How do you cover a small protein surface that mixes positive and negative charges with aliphatic side chains and exposed loop backbone? That is the problem this site on a bacterial PspA-associated domain-containing protein poses for a nanobody (VHH).

Target sequence: MIVRIATEGQYKLADEAADRLNKLDNDAVAAAEAGDEPRFLELFAQIISVIRTEGTPLPADELHGSDVIVPPPDTSYEEARHEFTGDGLIPG

Starting nanobody: QLQLVESGGGLVQAGGSMRLSCAASGTLSIYIMGWHRQAPGKQRELVAKIDDGIIYYDDSVKGRFTISRDNTKNTVYLQMNSLKVEDTAVYYCAALTYERLSDVYWGQGTQVTVSS

Every structure and outcome below comes from computation, with no affinity measured. Numbering runs sequentially along each chain, not by an antibody scheme. Each variant is built on the parent sequence, meaning the best design so far.

The first variant is Ala94→Tyr in CDR3, and its predicted target engagement is reduced relative to the start. Neither design can be placed reliably on the target, so contacts cannot explain the difference. Ala94 stays.

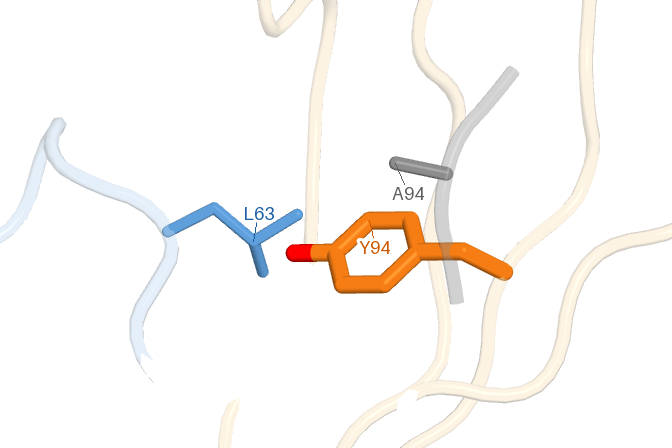
Ala94→Tyr near target Leu63, with the old side chain in gray, the new one in orange and target residues in blue. Dashes in these pictures mark polar contacts in a single prediction; the discussion ignores those that don't recur across predictions.

Applied together, Tyr31→Leu in CDR1 and Asp52→Glu in CDR2 favor binding in the model. A defined complex appears, with Leu31 resting against target Arg4. Glu52 forms a salt bridge to that arginine, touches target Ala6 and hydrogen-bonds to the backbone of target Thr7. Glutamate's extra methylene may supply useful reach, but neither substitution can take sole credit. Both enter the parent sequence.

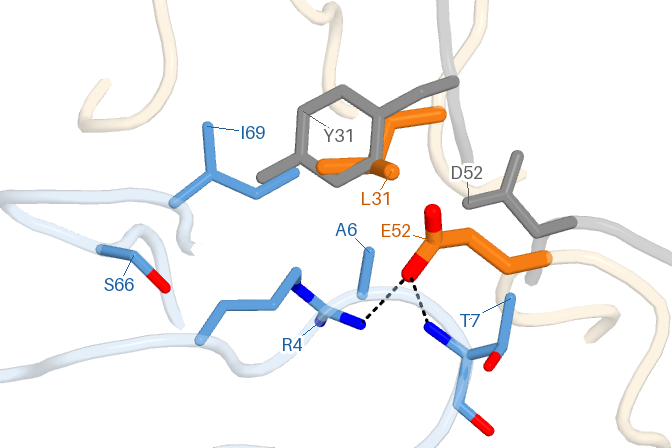
Tyr31→Leu and Asp52→Glu with target Arg4, Ala6 and Thr7.

The Leu96→Asp variant, in CDR3, is predicted to be a much weaker binder. Leu96 lies against target Leu63 and Gly65, and with aspartate no dependable complex emerges. Burying a carboxylate beside a leucine probably costs hydration and offers little in return.

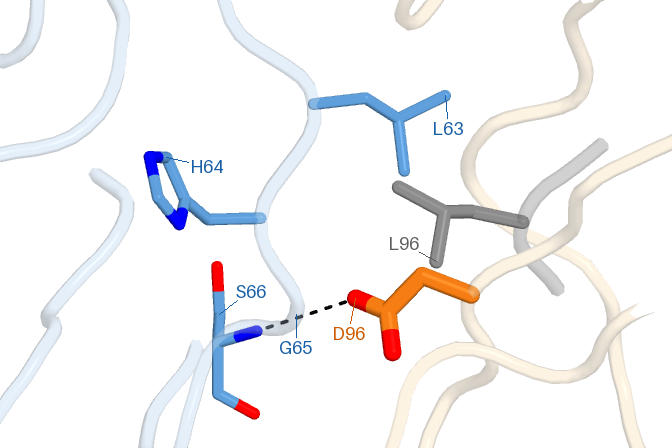
Leu96→Asp beside the target loop from Leu63 to Ser66.

With Lys49→Val in CDR2 plus Leu96→Met, modelled engagement is sharply reduced, and the binding mode becomes uncertain. Lys49 donates hydrogen bonds to the backbone of target Ala60 and Glu62, which a valine side chain cannot do. Methionine is hydrophobic but shaped differently from leucine. Either change could be responsible.

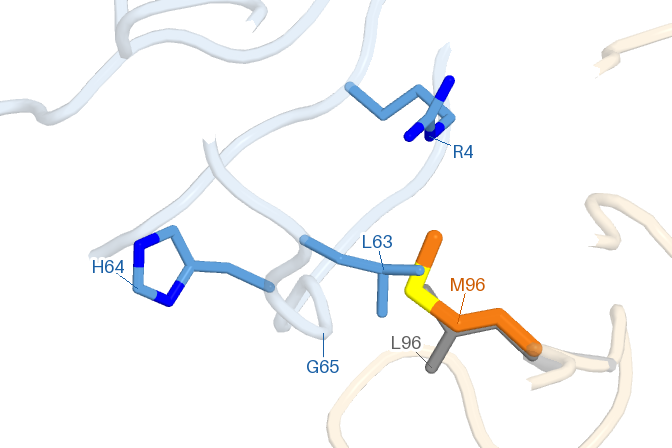
Leu96→Met, overlaid on the earlier pose, with target Arg4, Leu63 and Gly65.

Applied to the parent sequence, Ile32→Gln in CDR1 with Lys49→Thr is predicted to disfavor binding. Ile32 only grazes target Arg4 and Leu63, while threonine is probably too short to reach the backbone that Lys49 holds. The variant has no trustworthy placement, and the two effects cannot be separated.

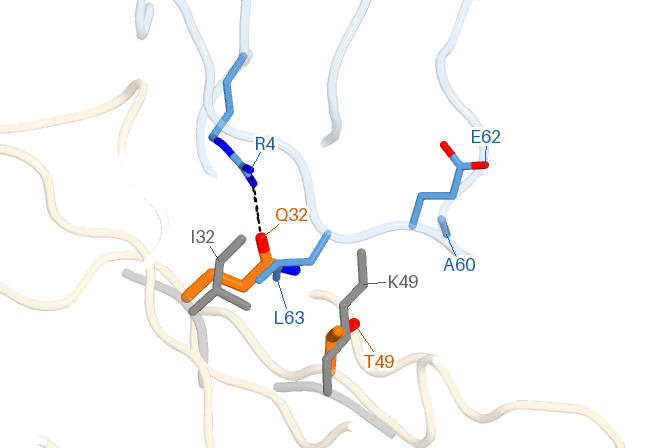
Ile32→Gln and Lys49→Thr with target Arg4, Ala60, Glu62 and Leu63.

The Lys49→Glu variant is expected to be a far weaker binder, again without a defined complex. This one isolates the position. A hydrogen-bond donor becomes an anion facing backbone carbonyls in an acidic target loop. All three replacements tried here are consistent with a need for lysine's long, positively charged side chain.

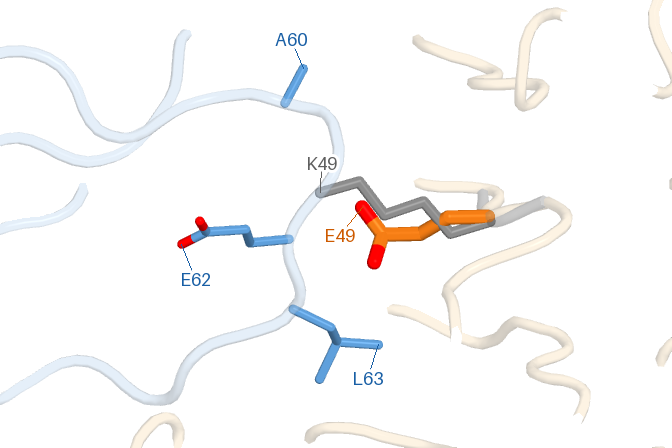
Lys49→Glu, superimposed on the earlier pose, with target Ala60, Glu62 and Leu63.

With Ser102→Arg in CDR3, computed engagement improves relative to the parent sequence. Serine contributes through its main chain, which hydrogen-bonds to the backbone of target Ser66. Arginine puts the side chain to work, lying along target Asp67 and forming a salt bridge with it. That pairing plausibly explains the gain, and Arg102 is carried forward.

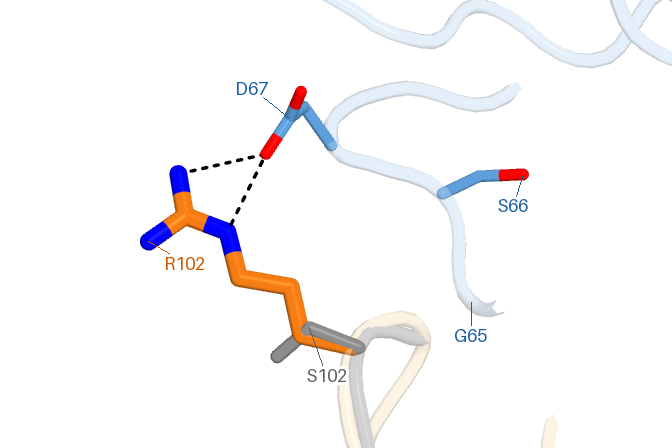
Ser102→Arg with target Gly65, Ser66 and Asp67.

Applied to this new parent sequence, Ile32→Asp disfavors binding in the prediction. Position 32 trades its contact with target Leu63 for a salt bridge to target Arg4, and binder Leu96 shifts from target Gly65 to His64. The new ion pair apparently does not repay the lost nonpolar contact, perhaps because Arg4 already has an acidic partner.

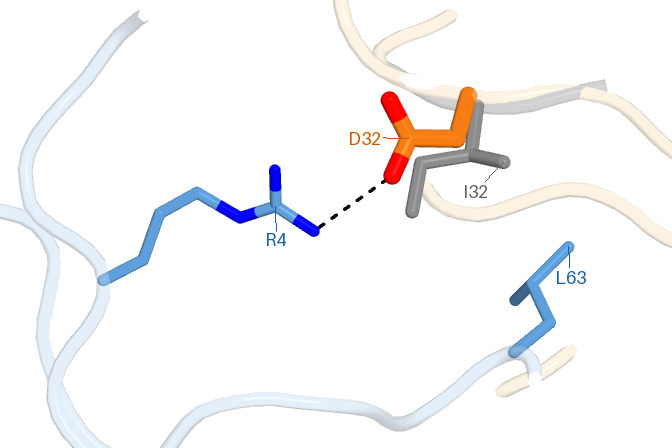
Ile32→Asp with target Arg4 and Leu63.

The variant combining Glu52→Asp with Leu101→Pro in CDR3 is modelled as the weaker binder. Asp52 still touches target Thr7, but loses the hydrogen bond there, the Arg4 salt bridge and the Ala6 contact. Pro101 keeps the backbone bond to target Ser66 and the contact with Ile69, but lets go of Val68. Binder Leu31 and Arg102 lose some packing too. Both new side chains have less reach, and either could account for the decline.

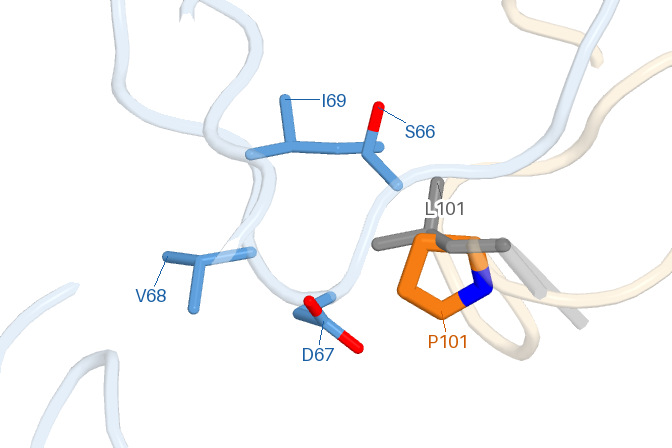
Leu101→Pro along target Ser66, Asp67, Val68 and Ile69.

With Arg102→Asn and Val104→Met, both in CDR3, predicted engagement is greatly reduced. Asn102 hydrogen-bonds to target Asp67 and the Ser66 backbone, but a neutral amide cannot keep the salt bridge. Met104 meets target Leu63 as valine does. The lost charge is the more visible suspect, although methionine's extra bulk may also matter.

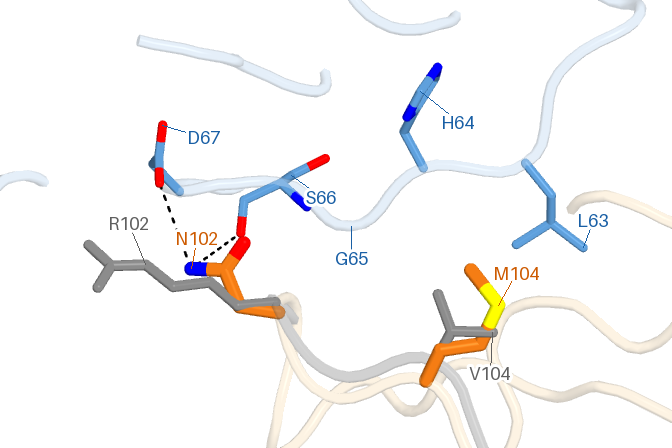
Arg102→Asn and Val104→Met along the target loop from Leu63 to Asp67.

Applied to the parent sequence, Ile32→Tyr is predicted to favor binding strongly. Both residues contact target Leu63, and the differences appear elsewhere. Binder Ile54 now reaches target Thr7, and framework Trp106 reaches Leu63. Meanwhile, binder Leu46 and Lys49 release target Glu62, and binder Tyr56 leaves target Ala60. The ring may fill the space beside Leu63 better and reseat the nanobody. Tyr32 joins the parent sequence.

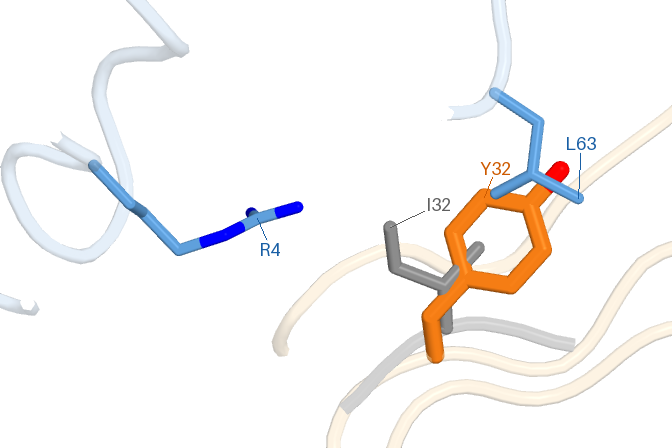
Ile32→Tyr with target Arg4 and Leu63.

The Asp51→Glu variant, in CDR2, is computed to be the weaker binder. Glutamate keeps the salt bridge to target Arg4, adds contacts with Ala6 and Thr7, and hydrogen-bonds to the Thr7 backbone. However, binder Leu31 moves from target Arg4 to Ile69, binder Leu46 rearranges, and Lys49 loses its bond to target Ala60. The longer acid seems to gain locally at the expense of the wider fit.

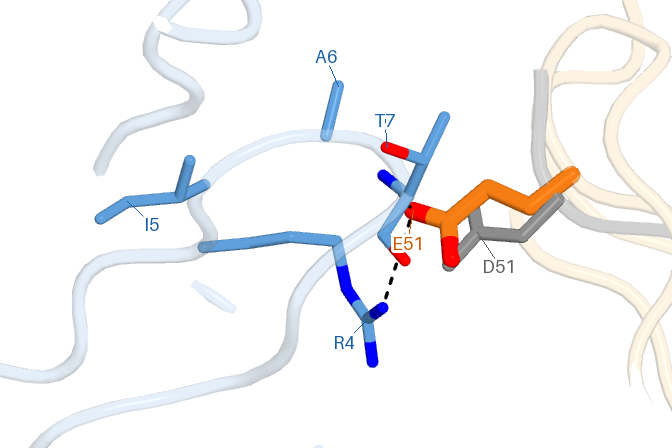
Asp51→Glu with target Arg4, Ala6 and Thr7, the earlier binder overlaid on the new pose.

With Asp51→Asn plus Leu101→Glu, expected engagement falls steeply, and no reliable complex remains. The first substitution removes a charge that pairs with target Arg4. The second puts a charge where leucine covers target Val68 and Ile69. Both look chemically unfavorable, and their shares are unknown.

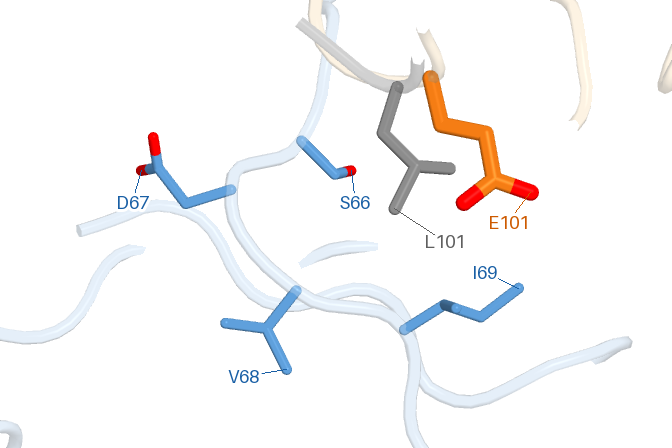
Leu101→Glu, overlaid on the earlier pose, with target Ser66 through Ile69.

Applied to the parent sequence, Leu96→Tyr heavily disfavors modelled binding. Leucine sits against target Leu63, whereas the tyrosine variant cannot be placed with confidence. Alongside the aspartate and methionine results, this suggests a snug nonpolar space that suits leucine's size and branching.

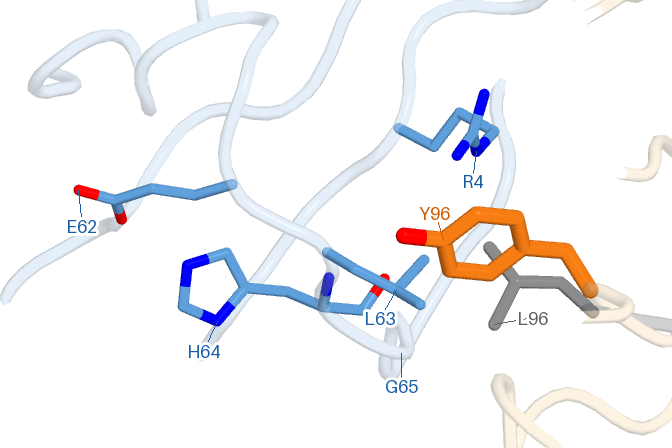
Leu96→Tyr, superimposed on the earlier pose, with target Arg4 and Glu62 through Gly65.

The Tyr32→Val variant is predicted to be the weaker binder. Valine still touches target Leu63, but the Ile54 and Trp106 contacts vanish, and the older contacts with target Ala60 and Glu62 return. This is the pattern seen with isoleucine, which supports the idea that the ring sets how the nanobody sits.

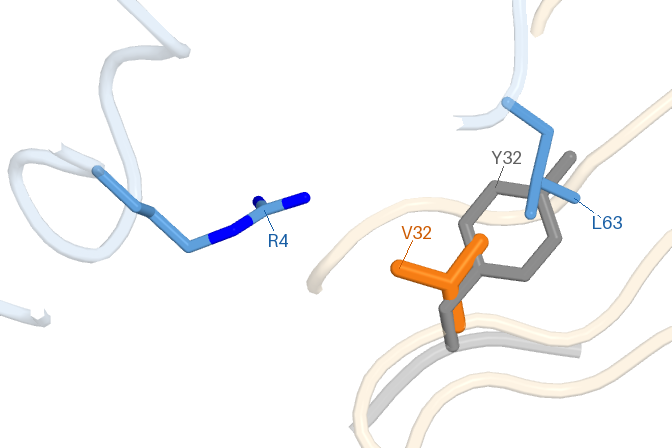
Tyr32→Val with target Arg4 and Leu63.

With Glu52→Tyr, computed engagement is much reduced. Tyrosine contacts target Ala6, Ile69 and Pro72 and hydrogen-bonds to Glu83, but gives up the Arg4 salt bridge. Binder Asp51 takes over the bond to the Thr7 backbone, while Leu31 leaves target Arg4 and Lys49 releases target Ala60. The new contacts appear to be poor compensation for the ion pair and the original seating.

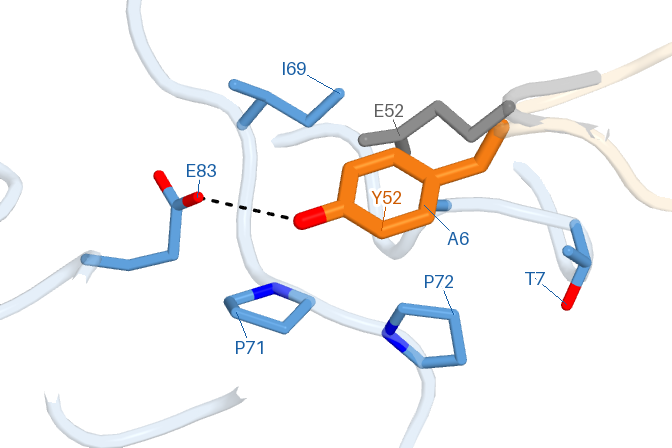
Glu52→Tyr with target Ala6, Ile69, Pro72 and Glu83, the earlier binder overlaid on the new pose.

Applied to the parent sequence, Tyr32→Trp is expected to disfavor binding severely. Tyrosine fits against target Leu63, while tryptophan leaves no credible complex to inspect. The indole may be too bulky, or the hydroxyl may matter, so aromatic character alone does not seem sufficient.

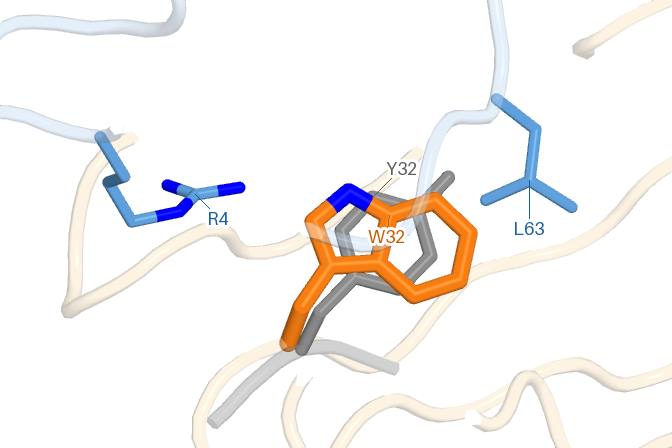
Tyr32→Trp with target Arg4 and Leu63.

The best design overall carries Tyr31→Leu, Ile32→Tyr, Asp52→Glu and Ser102→Arg. It has a confidently modelled interface and is predicted to bind far better than the start.

Final sequence: QLQLVESGGGLVQAGGSMRLSCAASGTLSILYMGWHRQAPGKQRELVAKIDEGIIYYDDSVKGRFTISRDNTKNTVYLQMNSLKVEDTAVYYCAALTYERLRDVYWGQGTQVTVSS

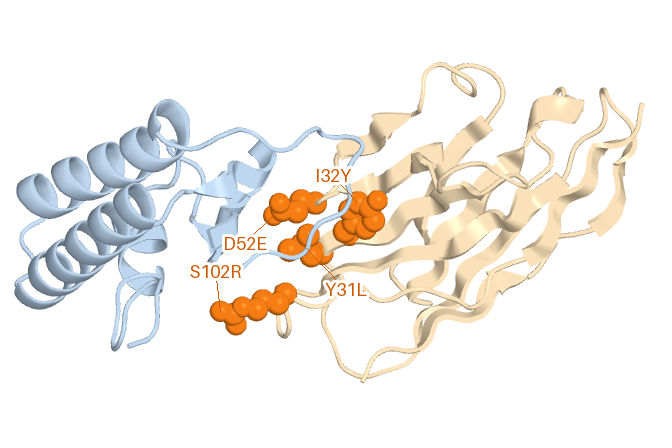
The final complex, with the target in pale blue, the binder in pale orange and the side chains changed from the start as orange spheres.

So what does this target want? The predictions favor a fitted hydrophobic cluster around target Leu63, built from binder Tyr32, Leu96 and Val104 with framework His36 and Trp106. Tyrosine is the best residue tried at 32, and leucine at 96. A second nonpolar patch has binder Leu101 over target Val68 and Ile69, with Tyr98 also on Ile69.

Around these patches, the predictions favor matched charges of suitable length. Binder Asp51 and Glu52 pair with target Arg4, with Leu31 alongside, and binder Arg102 pairs with target Asp67. Exposed target backbone is met by Lys49 at Ala60, by Glu52 at Thr7, and by the main chain of binder residues 101 and 102 at Ser66.

They disfavor acids at binder positions 32, 49 and 96, a longer acid at 51, tyrosine at 52, 94 or 96, and valine or tryptophan in place of Tyr32. They also caution against judging a substitution by its own new contacts, since a side chain can gain partners while the interface as a whole fits less well.